# Changing a nanobody against a Linum NTF2 domain-containing protein

The target was an NTF2 domain-containing protein from Linum: MEEQVETLGKSFVDHYYHLFDADRSSLSSLYQPTSMLTFEGQKFVGAADITAKLRGLPFDQCKHAVSTIDSQAAAATGGIVVFVSGSLHLLGEEHPLRFSQVMFHLLPTIHGTFFVQNDIFRLNYG

The starting nanobody, numbered sequentially like the target, was: QVQLQQSGGGLVQAGGSLRLSCAASGRTINYGYIGWFRQAPGKEREFVGGINLRNGKTTYADSVRGRFTISRDDAKATVYLQMNSLKPEDTAVYYCATPNMFVSDVGEESFGIWGQGTQVTVSS

The predicted pose of the binder on its target:
Amino acid sequence: MEEQVETLGKSFVDHYYHLFDADRSSLSSLYQPTSMLTFEGQKFVGAADITAKLRGLPFDQCKHAVSTIDSQAAAATGGIVVFVSGSLHLLGEEHPLRFSQVMFHLLPTIHGTFFVQNDIFRLNYG
Amino acid sequence: QVQLQQSGGGLVQAGGSLRLSCAASGRTINYGYIGWFRQAPGKEREFVGGINLRNGKTTYADSVRGRFTISRDDAKATVYLQMNSLKPEDTAVYYCATPNMFVSDVGEESFGIWGQGTQVTVSS
């Protein structure tokens, strides 16, 4: 059970950042109308507004290098909570940025797939 | 990596029965969804039925409701399509498929992994 949650969390993170870095418009397929993103304190609701925000970031050629993934079952809902931290590498920038996804909160659909209900992103300045 | 291996098709007379199998490799089948589709010659592929692998709930297209039953064997990582009271109109290539695990809405376009297809022929 717990090993399945860890495996699902890692698979999600790999999938999410692959899309973010290579095909960002496809991220809309991960969200529902009730989904919320908080990006550096600014809130966006719904797949269209969330995707528009992410596509508008000045990260045209970027790579997320994941350092830490922590996953927990959210047993009451059948969901999964995932924390991520790592480095964000931008083309033409000598020094990577530090980031964390404070959490992804994944919920099951009626078909047993998962979507992102909550998404909180922070750059970590040091 | 998930792969779907199908078996169990063939030729049967009208009124007969067949059971199709869809064996998943590369993961357990207690998460996600397996859908069954079929395509007759010259026609568009259509949904037949599916099963939510998390809770076991099944759904069926109207054309097969009451005649087809979807079940699973978790130990064998296999989903079955039991087809009873077969009609010549059920003649088609049958496919099982699974959507990407991380998708907010499941439609035919979200199915990214497909079995190889199994021919079912129902003679009159």
């Amino acid at each position: 059970m717990e090993e399945q949650v860890e495996t699902l969390g890692k698979s999600f993170v790999d999938h999410y950042y692959h899309l973010f870095d290579a095909d960002r418009s496809s991220l809309s397929s991960l969200y529902q109308p009730t989904s919320m993103l908080t990006f550096e304190g600014q809130k966006f609701v719904g797949a269209a507004d969330i995707t528009a925000k992410l596509r508008g970031l000045p990260f045209d050629q970027c790579k997320h290098a994941v350092s830490t993934i922590d996953s927990q079952a959210a047993a009451a809902t059948g969901g999964i909570v995932v924390f991520v931290s790592g480095s964000l590498h931008l083309l033409g920038e000598e020094h990577p940025l530090r980031f964390s996804q404070v959490m992804f909160h994944l919920l099951p659909t009626i078909h047993g797939t998962f979507f992102v209900q909550n998404d909180i992103f922070r750059l970590n300045y040091g | 990596q998930v792969q779907l291996q199908q078996s169990g098709g063939g030729l049967v007379q009208a009124g007969g029965s067949l059971r199709l199998s869809c064996a998943a490799s590369g993961r357990t089948i207690n998460y996600g969804y397996i859908g069954w589709f079929r395509q007759a010659p010259g026609k568009e592929r259509e949904f037949v039925g599916g099963i939510n692998l998390r809770n076991g709930k099944t759904t069926y297209a109207d054309s097969v409701r009451g005649r087809f039953t979807i079940s699973r064997d978790d130990a064998k990582a296999t989903v079955y399509l039991q087809m009873n009271s077969l009609k010549p109109e059920d003649t088609a290539v049958y496919y099982c498929a699974t959507p990407n695990m991380f998708v907010s809405d499941v439609g035919e376009e979200s199915f990214g992994i497909w079995g190889q297809g199994t021919q079912v022929t129902v003679s009159s």

All structures and binding effects described here were predicted by computer, and none was measured in a laboratory.

## M101L

Let's begin in the binder's CDR3 loop, where M101 lay against target L8 and F114 and shared a backbone hydrogen bond with F114. M101L outperformed the start in silico and became the running best.

Leucine kept those contacts, although binder T28 lost a hydrogen bond to target Q4 and binder P99 eased away from target T113. A less flexible hydrophobic side chain may have settled more readily onto this greasy patch.

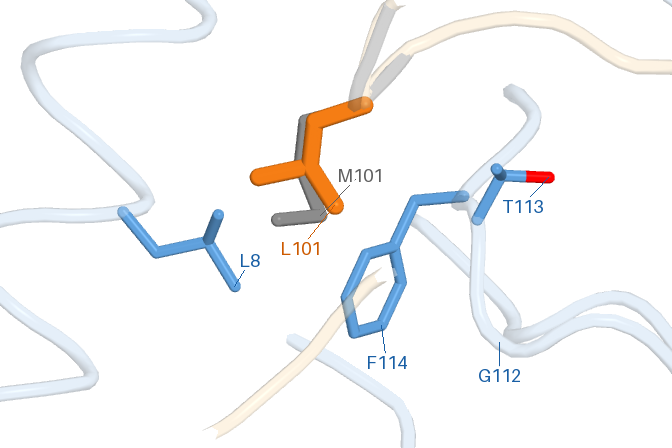
M101L beside target L8 and F114, with the old side chain gray, the new one orange and target residues blue. Throughout, dashed lines are the polar contacts of just the one model drawn; the description keeps to bonds found in a majority of the models.

## S104N

Further along CDR3, S104 hydrogen-bonded with target S29, Y31 and Q32 and rested against L30. The S104N design was inferior by the score.

Asparagine added a bond to the backbone of target S28, while binder N30 lost its bond to target Q4. Perhaps the longer side chain fitted awkwardly so close to the target's backbone.

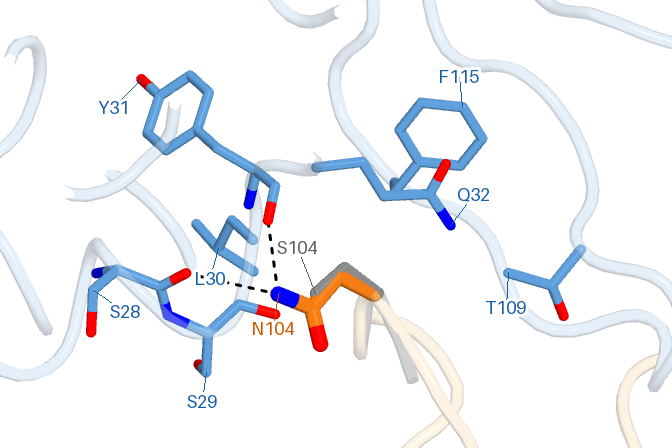
S104N beside target S28 through Q32.

## Y33R

Now to CDR1, where binder Y33 leaned on target H111. With Y33R, the design underperformed the running best in silico by a wide margin.

Arginine still reached H111, though binder S104 lost touch with target L30. A flexible, charged chain was probably a poor substitute for an aromatic ring against histidine.

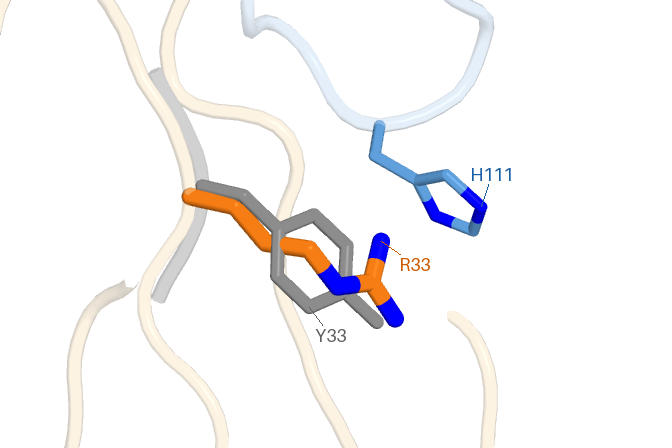
Y33R next to target H111.

## N100H+S104A

Here two CDR3 changes came together. N100 had only grazed target H15 and T113, while the S104 hydroxyl bonded to the backbone of target S29 and Y31. The pair was superior by the score, and both changes joined M101L in the running best.

H100 lay against target H15 and hydrogen-bonded to it. A104 gave up the hydroxyl's bonds, kept its backbone bonds and touched target F115. Either change could have supplied the gain, since neither was tried alone.

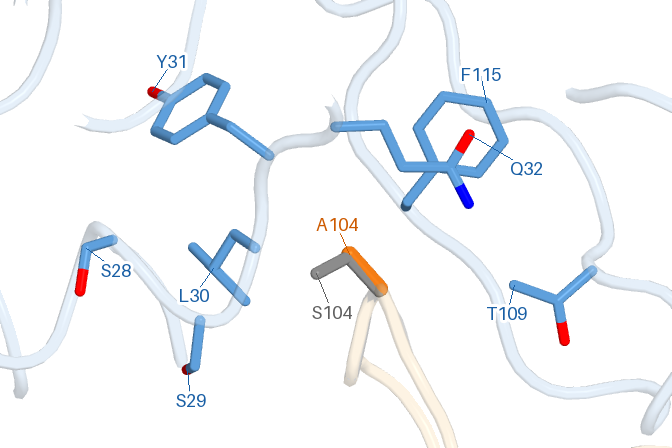
S104A among target S29, L30, Y31, Q32 and F115.

## A104T

That new alanine nestled against target L30, Y31 and F115. Exchanging it for threonine gave a design far inferior by the score.

T104 hydrogen-bonded with target S29 and Q32 but lost L30 and F115. Taken with the asparagine result, this suggested a niche with little room beyond alanine or serine.

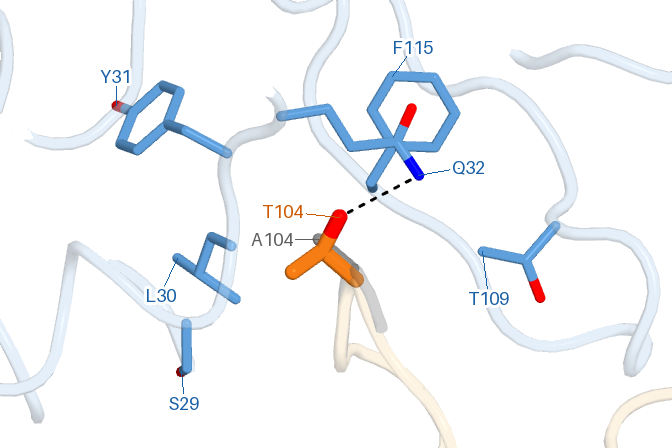
A104T with target S29 through Q32 and F115.

## G32K

Back in CDR1, binder G32 shared a backbone hydrogen bond with target G112. The G32K design underperformed heavily in silico.

Lysine touched G112 without that bond, and binder Y31 came away from target L8 and F114 as binder I29 met T7 and L8. Making room for a side chain apparently rearranged the loop unfavorably.

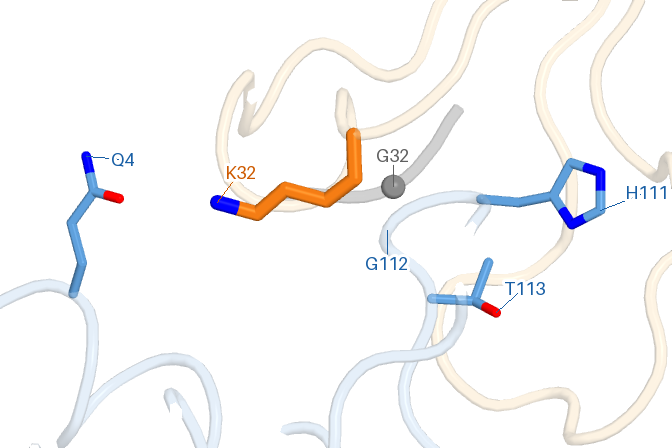
G32K near target H111, G112 and T113.

## N52Q+A104S

In CDR2, N52 bonded to the backbone of target I110 and touched H111; in CDR3, A104 sat against target L30, Y31 and F115. Changing both left the design far inferior to the running best by the score.

Yet Q52 kept the same partners, and serine recovered its hydroxyl bonds. Only the contact between binder R54 and target P108 disappeared, so the contacts hardly explained the size of the drop or which change caused it.

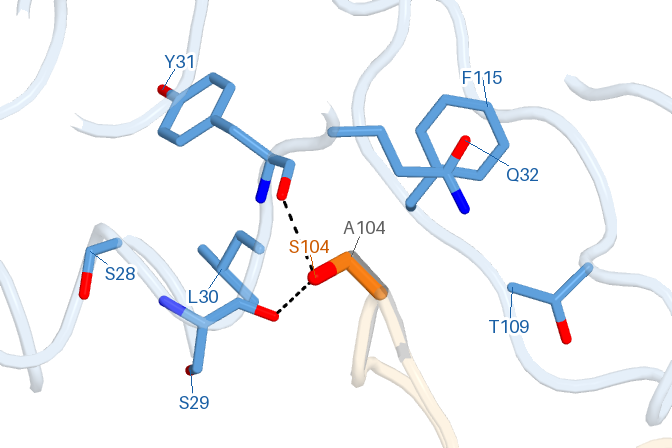
A104S beside target S29, L30, Y31 and F115.

## Y33I

What about isoleucine in place of binder Y33, the ring against target H111? In silico, this design underperformed by a large margin.

I33 scarcely reached the histidine. Hydrophobic character alone seemed insufficient without tyrosine's length and flat face.

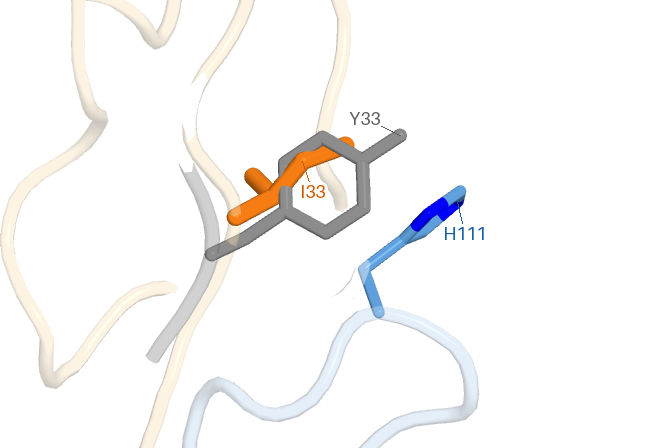
Y33I alongside target H111.

## L101Y

Binder L101 covered target L8 and F114, and this change put a tyrosine there. The result was inferior by the score.

Y101 retained L8 and the backbone bond to F114 but no longer nestled against that phenylalanine. The bigger, more polar ring probably matched the patch less well.

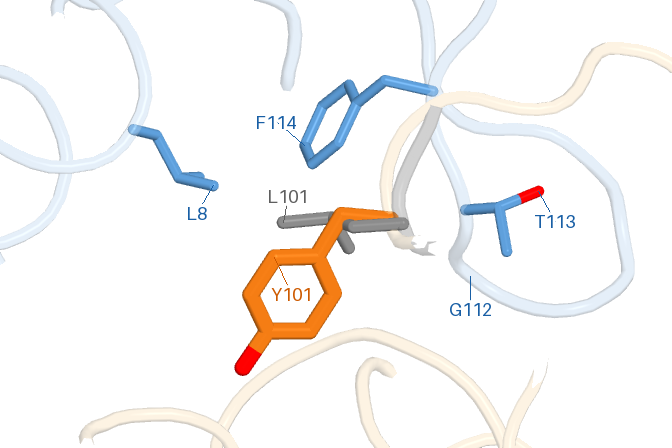
L101Y with target L8 and F114.

## V103Y

Binder V103 rested on target T113 while its backbone bonded to T113 and F114. V103Y underperformed the running best in silico.

Tyrosine preserved both bonds but traded side-chain contact with T113 for target S29. Its bulk may have been hard to accommodate beside the target's strand.

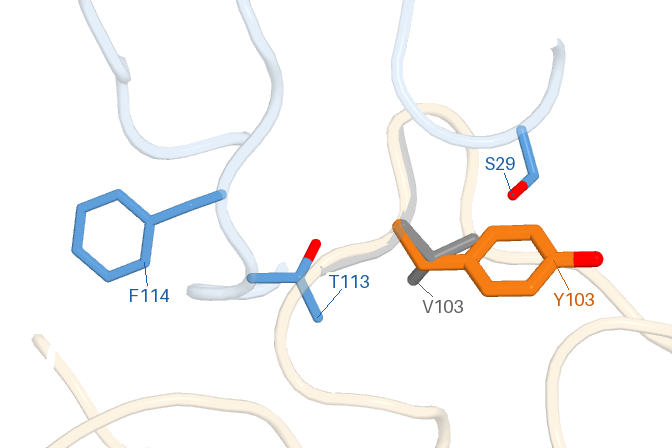
V103Y near target S29, T113 and F114.

## P99L

Early in CDR3, P99 only brushed target T113. Putting leucine there proved inferior by the score.

Notice that L99 actually made fuller contact with T113. Proline restricts the backbone, and its value may have lain in shaping the loop.

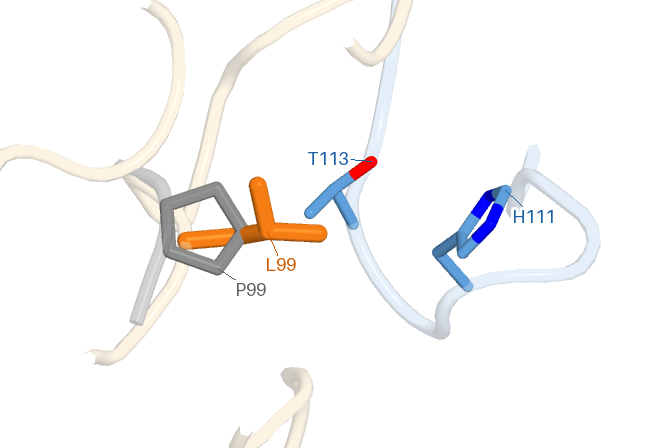
P99L beside target H111 and T113.

## L101F+V103N

This design changed both CDR3 residues that paired with the backbone of target F114: L101, which touched L8 and F114, and V103, which touched T113. It underperformed severely in silico.

F101 kept leucine's contacts, while N103 retained only the backbone bonds. Elsewhere, binder N52 lost target H111, and binder V106 gained target T109 and I110. The fit may have shifted, but neither change could be blamed individually.

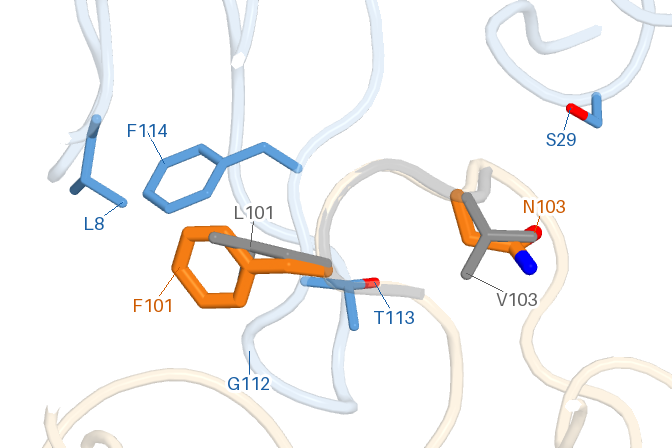
L101F+V103N with target L8, T113 and F114.

## G32A+R54I

Binder G32 supplied the backbone bond to target G112, and R54 in CDR2 lay against target P108. By the score, G32A+R54I was inferior to the running best.

A32 touched G112 without the bond, I54 merely skimmed G112, and binder Y31 again lost target L8 and F114. The resemblance to G32K suggested that even a methyl group disturbed CDR1, though removing arginine could also have mattered.

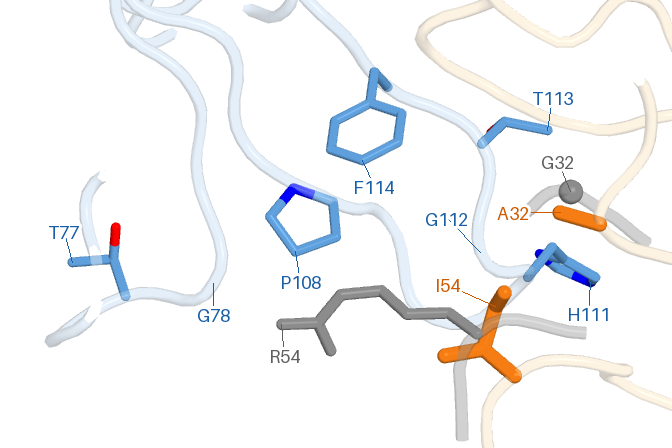
G32A+R54I near target P108, G112 and F114.

## Y31S+L101D

Binder Y31 and L101 approached the same target residues, L8 and F114, from different loops. Replacing them with serine and aspartate produced a design that underperformed in silico.

S31 had no stable contact, and D101 held only its backbone bond. Leaving a hydrophobic patch uncovered, with a charge beside it, was a plausible cost of the pair.

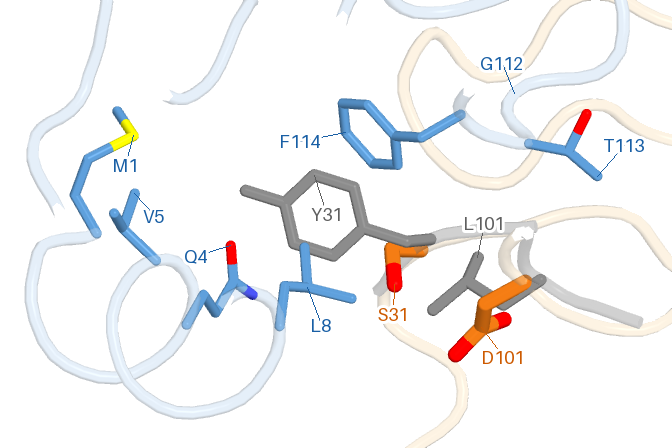
Y31S+L101D with target Q4, L8 and F114.

## L101N

Next, binder L101, against target L8 and F114, was changed by itself to the similarly sized asparagine. This design was inferior by the score.

The backbone bond survived, but both hydrophobic contacts vanished. Size alone, it appeared, could not replace leucine's nonpolar surface.

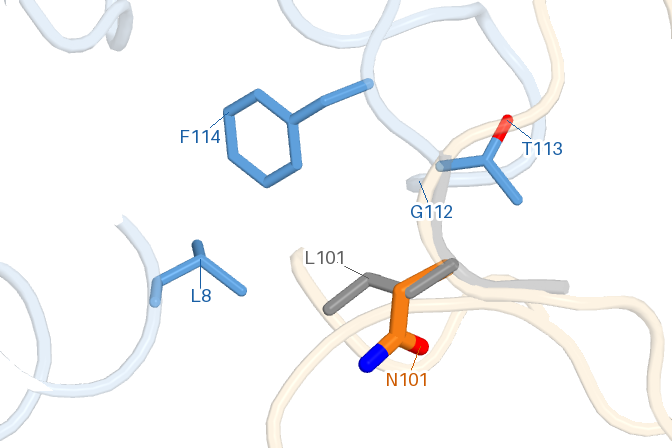
L101N next to target L8 and F114.

## Y33L

Returning to binder Y33 and its contact with target H111, this design substituted leucine. It underperformed in silico, though less sharply than the arginine and isoleucine designs.

L33 still touched H111. All three replacements lacked an aromatic ring, which pointed to a preference for one against this histidine.

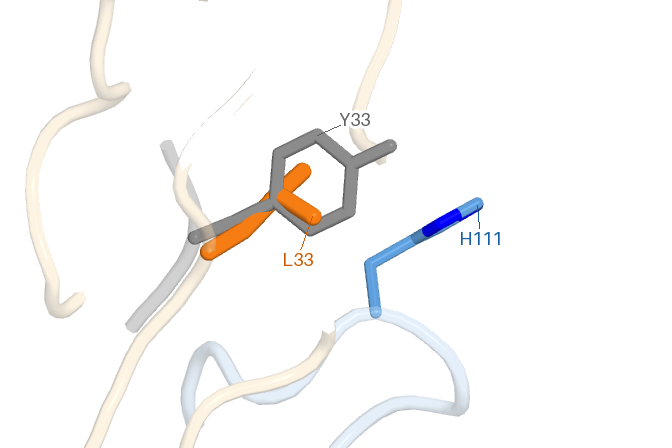
Y33L beside target H111.

## V103E

Binder V103, with its side chain on target T113 and backbone bonds to T113 and F114, now became glutamate. The design was roughly level by the score, and the running best kept valine.

E103 retained only the backbone bond to T113. The contacts did not explain why those losses cost so little.

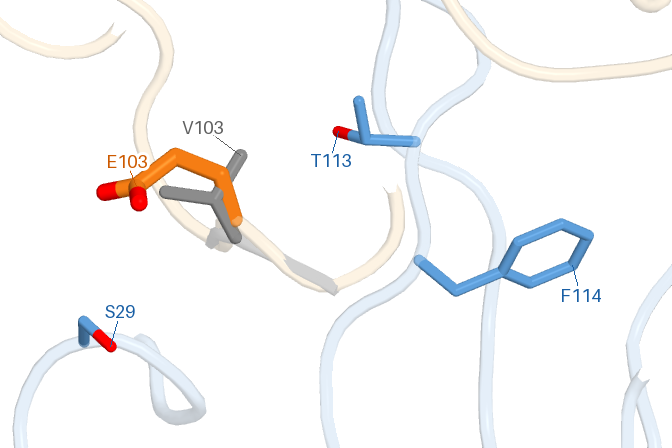
V103E near target S29, T113 and F114.

## Y31L

In CDR1, binder Y31 lay against target L8 and F114. Y31L outperformed the running best in silico and was carried forward.

Leucine itself made no lasting target contact. Instead, binder I29 met target Q4 and L8, binder R54 moved from target P108 to G112, and binder G32 lost its bond to G112. The benefit was probably indirect, through a resettling of the loops, and that glycine bond was evidently dispensable here.

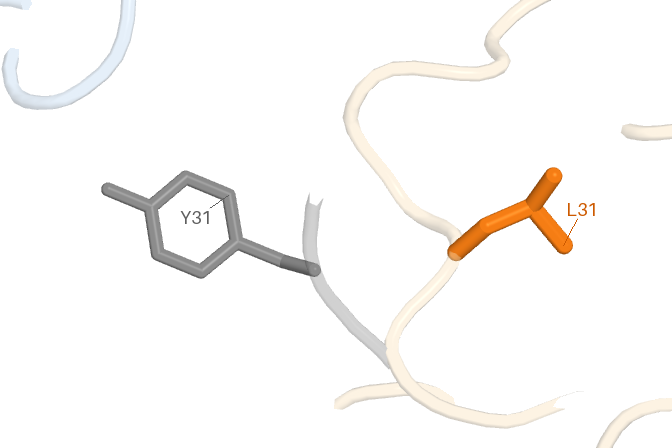
Y31L with the old binder laid onto the new pose and no target residue close enough to be drawn.

## Y31L+N100H+M101L+S104A

The best design overall carried these four changes: QVQLQQSGGGLVQAGGSLRLSCAASGRTINLGYIGWFRQAPGKEREFVGGINLRNGKTTYADSVRGRFTISRDDAKATVYLQMNSLKPEDTAVYYCATPHLFVADVGEESFGIWGQGTQVTVSS

It was far superior to the start by the score, and its interface was predicted with confidence.

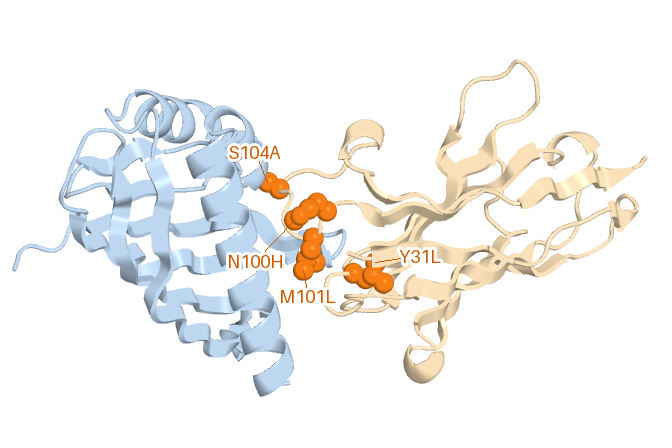
The whole final complex, with the target pale blue, the binder pale orange and the changed side chains as orange spheres.

So what did this target want? The predictions favored a CDR3 whose backbone bonded to target T113 and F114 through positions 101 and 103, and to target S29 and Q32 through 104. They preferred proline at 99, leucine at 101, and histidine at 100, facing target H15, together with a small alanine at 104. Valine and glutamate fared similarly at 103. Binder F102, against target S11, F12, H15 and F114, and binder V106, against H111 and T113, were never varied.

In the other loops, the predictions favored leucine over tyrosine at 31, glycine at 32 and an aromatic tyrosine at 33. The final model also had binder R27 bonding to target S11, I29 against the same helix, N52 bonding to target I110, and R54 against target G112 and F114, though none was changed alone.

The predictions argued against asparagine or threonine at 104, tyrosine or asparagine at 101, tyrosine at 103, lysine at 32, and giving up the proline at 99 or the ring at 33.